# Fitting a minibinder to a pyridoxamine 5'-phosphate oxidase domain

The surface this binder covers is a patchwork of strands bearing aromatic side chains, a helix that sets an arginine beside an isoleucine, and loops carrying both kinds of charge. It belongs to a bacterial pyridoxamine 5'-phosphate oxidase N-terminal domain-containing protein, and the binder is a helical design of 88 residues.

The target sequence: MLDLKSDFGQRVDRRLAEERIIWLTTAGSDGTPQPRPVWFLWDGDSFLIYSRPDTAKLRHIAGNPRVALNLDGDGLGGDIVVFIGEAELLADGPKADQIEAYVNKYVKGFERINMSAAQFAEVYSQAIRVRPVQLRGH

The starting binder: MTLDELFERFQAVINRVEQTAGREGDVERAEALQRQAEGLLAQIDALFRRLARAGEPVDLQAVDYSFEKKERVRRFVREFREAQEAAQ

All the structures and outcomes here are computed predictions, plausible but untested by experiment. Mutations are always in the binder. Each mutant is built on, and compared with, the best design so far, which we call the baseline.

## The middle of helix 3

Does the D64W, F67D mutant bind more tightly or more loosely than the baseline? Far more loosely, the model predicts. In the starting binder, Asp64 forms a salt bridge with the target's Arg20 and both hydrogen-bonds to and rests against its Trp39, while Phe67 lies against the target's Arg112. Tryptophan cannot supply that negative charge, and aspartate offers no broad, flat face. The mutant has no reliable modelled position, so these explanations are inferred from the old contacts.

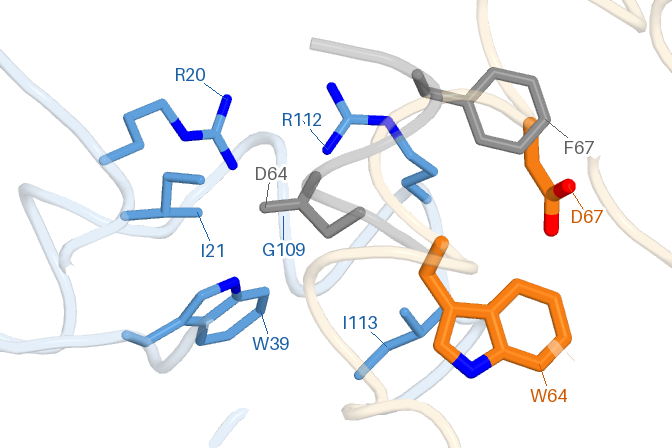
D64W and F67D near target Arg20, Trp39 and Arg112, with old side chains gray, new ones orange and target residues blue. These views use one predicted model apiece and draw its polar contacts as dashes; only those that persist from model to model count as bonds in the text.

Does Y65V with F67E improve binding? No, predicted binding declines steeply. The binder's Tyr65 nestles among the target's Ile21, Trp23, Pro37 and Asp72, hydrogen-bonding to the last. Valine is probably too short to fill that space, and glutamate removes a second ring at position 67. The model cannot place this mutant with confidence.

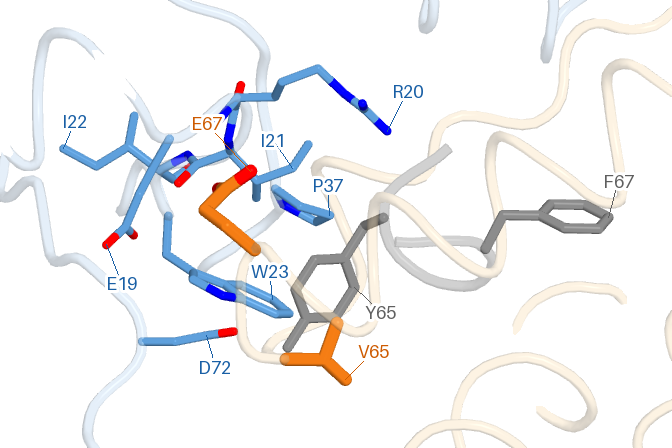
Y65V and F67E overlaid on the baseline pose, with target Ile21, Trp23, Pro37 and Asp72.

What is the verdict on Y65W with F67K? Unfavourable: computed binding goes down. Position 65 stays aromatic, but tryptophan is bulkier and lacks the hydroxyl suited to the target's Asp72. Lysine puts a positive charge where the binder's Phe67 meets the target's Arg112. Either could hurt, and no dependable structure emerges to tell them apart.

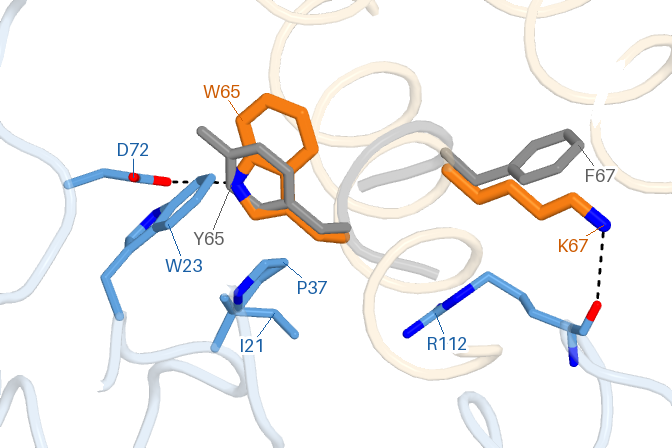
Y65W and F67K beside target Ile21, Trp23, Asp72 and Arg112.

Is K69N a help, a hindrance or neither? A hindrance, by prediction. The binder's Lys69 makes a salt bridge with Asp72 in a target loop, and asparagine is shorter and uncharged. The mutant's placement is uncertain, but with only one mutation, losing that charge pair is the likely cause.

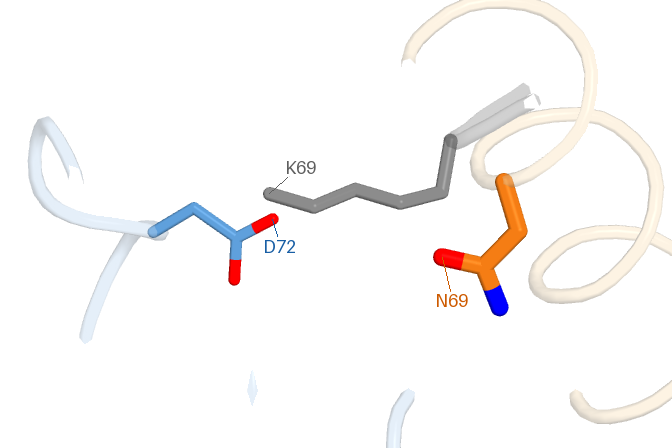
K69N overlaid on the baseline pose, next to target Asp72.

Might D64I with Y65F be expected to bind more poorly? Yes, much poorer binding is expected. Isoleucine removes the carboxylate that engages the target's Arg20 and Trp39, while phenylalanine keeps a ring but drops the hydroxyl for its Asp72. No convincing complex forms in the model, which suggests that greasy bulk cannot replace both polar groups.

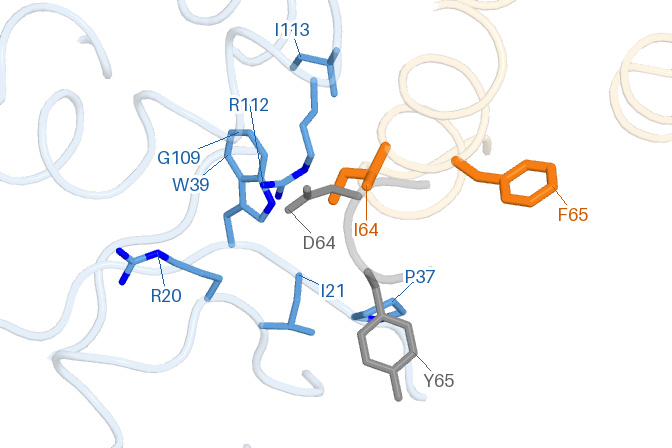
D64I and Y65F among target Arg20, Ile21, Pro37 and Trp39.

Which way does affinity move with A62R and D64K? Sharply downward, in the calculation. The binder's Ala62 only grazes the target's Pro37, whereas Asp64 pairs with the target's Arg20. Lysine would turn that attraction into repulsion, and the new arginine may add crowding, though the resulting geometry is unresolved. The starting design remains the baseline.

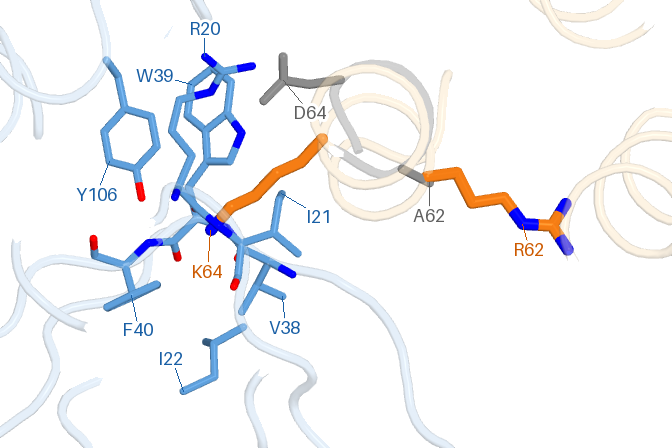
A62R and D64K overlaid on the baseline pose, with target Arg20, Val38 and Trp39.

## Around the target's Tyr124 and Leu76

Does the L60I, F76L mutant hold the target more tightly or more loosely? Far more tightly, by prediction, and it becomes the baseline. On helix 3, Leu60 touches the target's Ile113, Met115 and Tyr124, with a backbone hydrogen bond to that tyrosine. Isoleucine stays in this hydrophobic patch, trading Met115 for the target's Phe120 and losing the hydrogen bond. Position 76, further along the helix, has no lasting target contact before or after. The contacts do not explain so large a gain, and this pair alone cannot show which mutation supplies it.

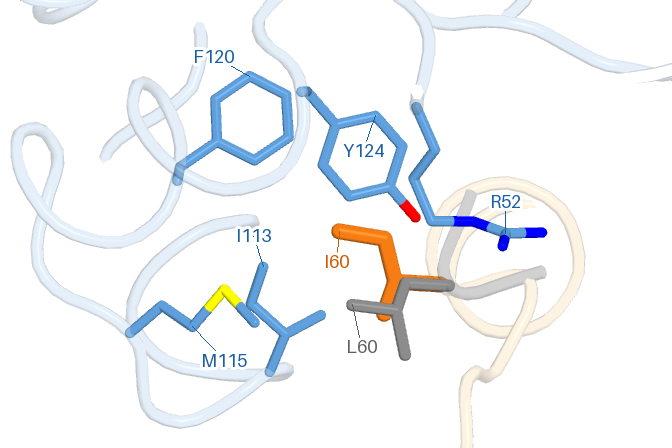
L60I against target Ile113, Met115, Phe120 and Tyr124.

Does E18V improve on the baseline? Yes, modelled binding improves, and the mutation is carried forward. On helix 1, Glu18 merely brushes the target's Gly75 and Leu76, whereas valine settles against that leucine. A small nonpolar side chain plausibly suits this neighbour better than a charged one. The gain comes despite a lost salt bridge between the binder's Arg72 and the target's Asp72.

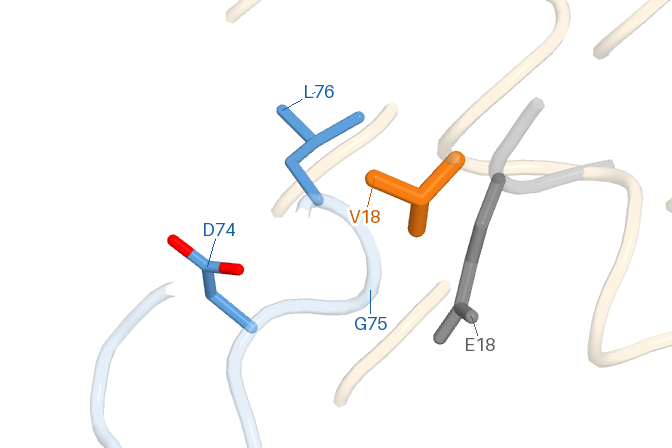
E18V beside target Asp74, Gly75 and Leu76.

What verdict do Q19D and I60F earn together? Unfavourable: predicted binding falls. On helix 1, position 19 goes from skimming the target's Gly75 and Leu76 to skimming only the leucine. Phe60 keeps isoleucine's partners and also reaches the target's Trp39. Some packing is gained elsewhere, but the binder's Asp64, Tyr65 and Glu68 lose contacts with the target's Trp39, Pro37 and Arg20, respectively, and binder Arg49 nears the like-charged target Arg112. The larger ring may nudge helix 3 out of place, although the aspartate could contribute too.

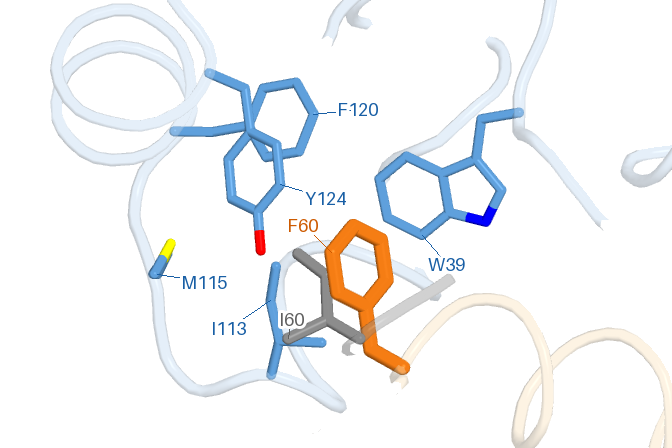
I60F among target Trp39, Ile113, Phe120 and Tyr124.

Does V18E with F67L help, hinder or do neither? It is a major hindrance in the model. The first mutation gives up valine's fit against the target's Leu76, and the second removes the ring beside its Arg112. No trustworthy arrangement is found. Undoing E18V should cost something, but the size of the drop suggests that leucine is also a poor substitute for the binder's Phe67.

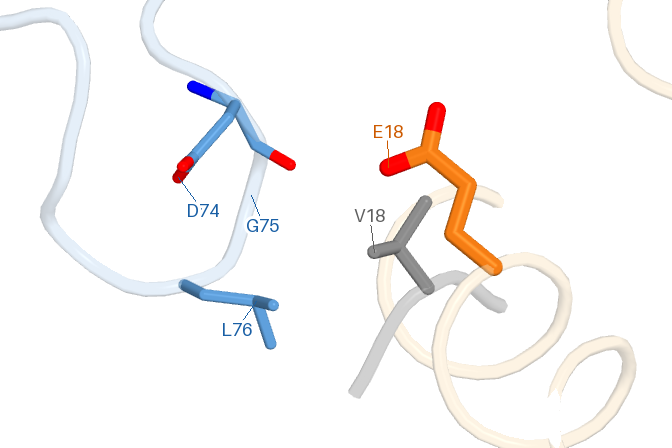
V18E next to target Asp74, Gly75 and Leu76.

Should we expect I60L to bind more poorly? No, predicted binding is similar, and the baseline keeps Ile60. Leucine swaps the target's Phe120 back for Met115 and restores the backbone hydrogen bond to its Tyr124. The binder's Glu68 exchanges its salt bridge with target Arg20 for a hydrogen bond to that residue's backbone and contact with target Ile21. Since either side chain serves at position 60, the earlier large gain probably comes from F76L, perhaps through the binder's own packing.

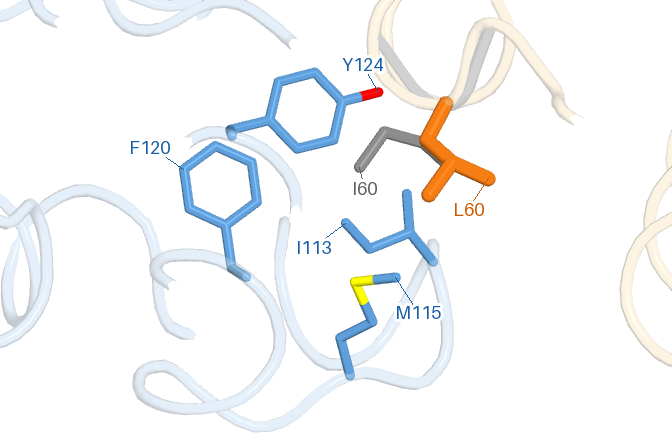
I60L against target Ile113, Met115, Phe120 and Tyr124.

## The polar contacts along helix 3

In which direction do D64A and R72E take affinity? A long way down, as computed. Ala64 still touches the target's Trp39, but the hydrogen bond is gone, and the target's Arg20 loses its salt bridges to both binder positions 64 and 68. The binder's Arg72, here near target Arg15 and paired with target Glu19, becomes a glutamate close to the target's negative Asp72. Poorer charge matching at both sites is a reasonable explanation.

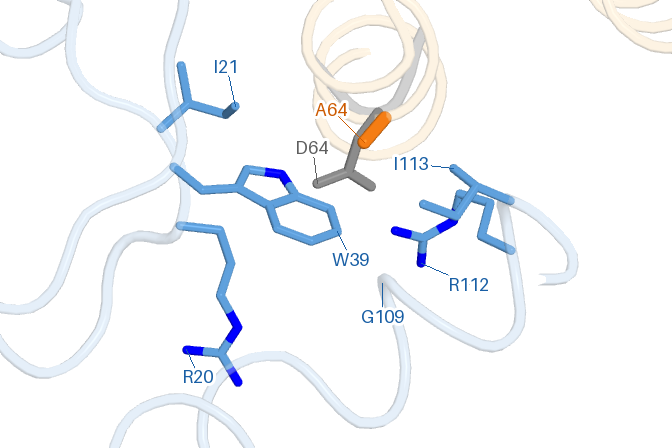
D64A near target Arg20, Trp39 and Arg112.

Is binding tighter or looser with Y65H and R72E? It is predicted to be much looser. Histidine is smaller and more polar than tyrosine, so it may fit poorly against the target's Ile21, Trp23 and Pro37. The charge reversal also removes the partner of the target's Glu19. The model settles on no clear complex, and neither mutation can be singled out.

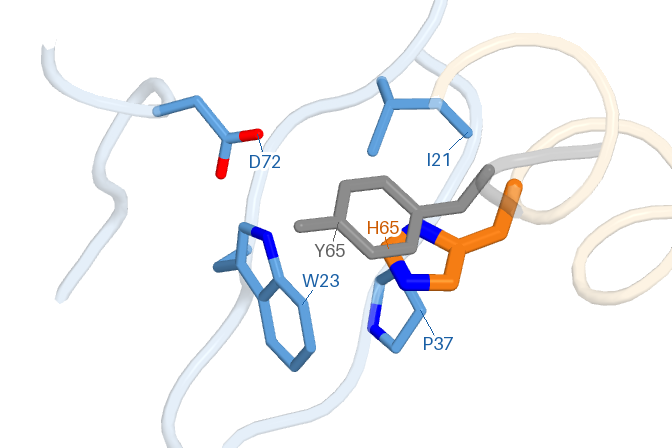
Y65H overlaid on the baseline pose, with target Ile21, Trp23, Pro37 and Asp72.

Is binding improved by F48L with D64N? No, it declines greatly in the prediction. On helix 2, Phe48 leans on the target's Ile113, and leucine offers less surface. Asparagine keeps aspartate's shape but lacks the charge for the target's Arg20. The new contacts are uncertain, but the result fits a need for aspartate at position 64, with F48L possibly adding to the loss.

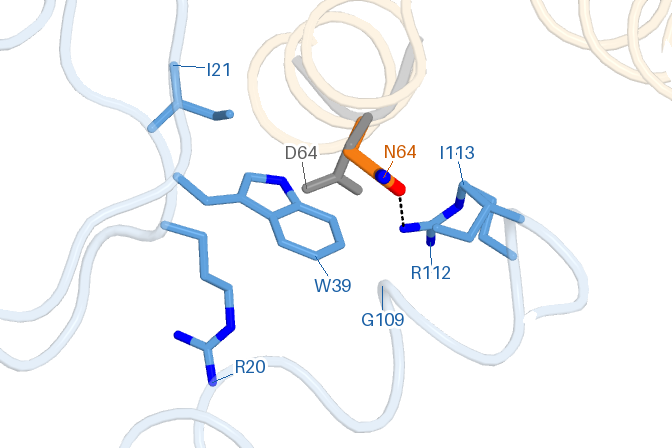
D64N beside target Arg20, Trp39 and Ile113.

## The flanks of the interface

How should we judge Q19A with P57A? Unfavourably: modelled binding drops. The binder's Gln19 lightly touches the target's Gly75 and Leu76, its loop residue Pro57 grazes the target's Arg52, and the alanines do the same. The contacts offer no explanation, though losing proline might loosen the loop before helix 3.

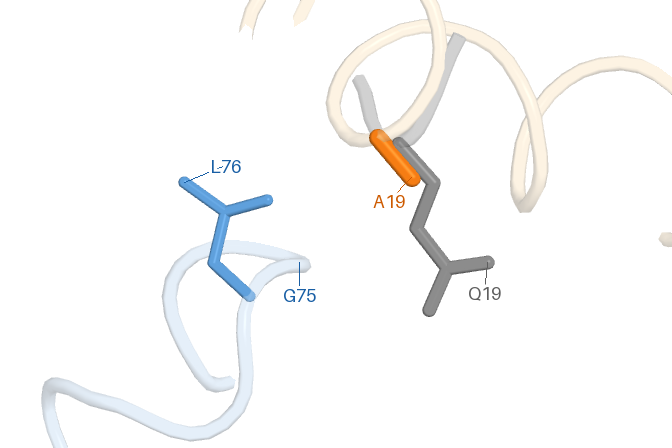
Q19A next to target Gly75 and Leu76.

Is A62L a help or a hindrance? Neither, really, according to the model, so the baseline stands. Leucine on helix 3 makes fuller contact with the target's Pro37 than alanine does, and the binder's Gln19, Gln61 and Asp64 gain contacts too. However, its Tyr65 leaves that proline and its Glu68 loses the salt bridge to target Arg20. The gains and losses appear to cancel.

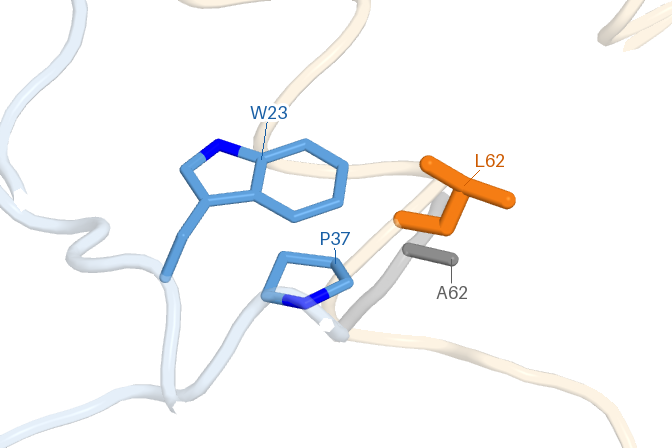
A62L beside target Trp23 and Pro37.

Might F48W with I60L bind more poorly? No, it is expected to bind better, and both mutations are kept. Trp48 rests on the target's Ile113 as phenylalanine does, while Leu60 regains the target's Met115 and the backbone hydrogen bond to its Tyr124. The binder's Gln61 adds a hydrogen bond to the backbone of target Trp39, and its Asp64 now touches target Arg112. Because I60L alone is neutral on the same baseline, tryptophan is the likely source of the gain, perhaps through its broader ring.

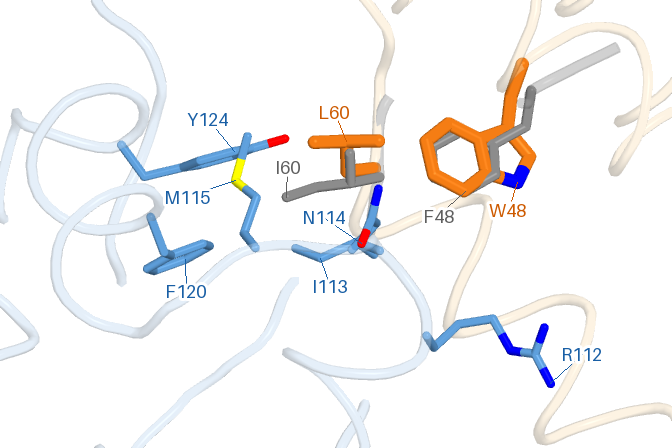
F48W and I60L among target Arg112, Ile113, Met115 and Tyr124.

## The whole interface

The best design carries E18V, F48W and F76L, with position 60 back at leucine, and is predicted to bind far better than the start.

Its sequence: MTLDELFERFQAVINRVVQTAGREGDVERAEALQRQAEGLLAQIDALWRRLARAGEPVDLQAVDYSFEKKERVRRLVREFREAQEAAQ

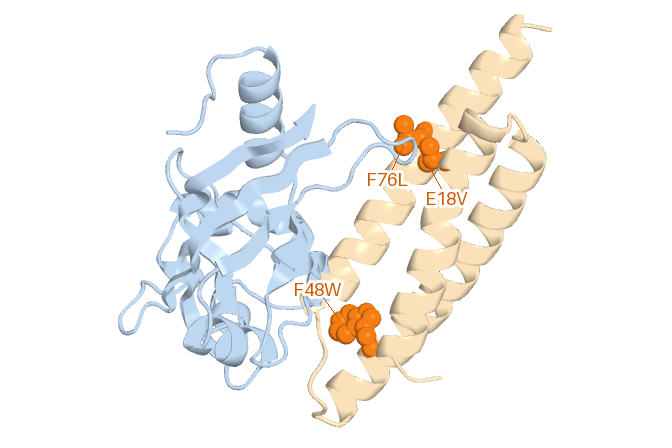
The final complex, with the target pale blue, the binder pale orange and side chains that differ from the start as orange spheres.

What does this target want from a binder? The predictions favor a helix 3 that combines matched charges with aromatic packing: Asp64 for the target's Arg20 and Trp39, Tyr65 for its Ile21, Trp23, Pro37 and Asp72, Phe67 for its Arg112, and Lys69 for its Asp72. Every mutant that alters one of these fares worse, though only Lys69 is tested alone.

Around that core, the model favors nonpolar side chains: valine at 18 against the target's Leu76, tryptophan at 48 against its Ile113, and leucine or isoleucine at 60 beside its Tyr124. Leucine at 76 appears valuable even without steady target contact. The predictions argue against removing the core's charges or rings, placing an acid near the target's Asp72, and counting on extra bulk at 60 or 62, where new contacts come with the loss of existing ones.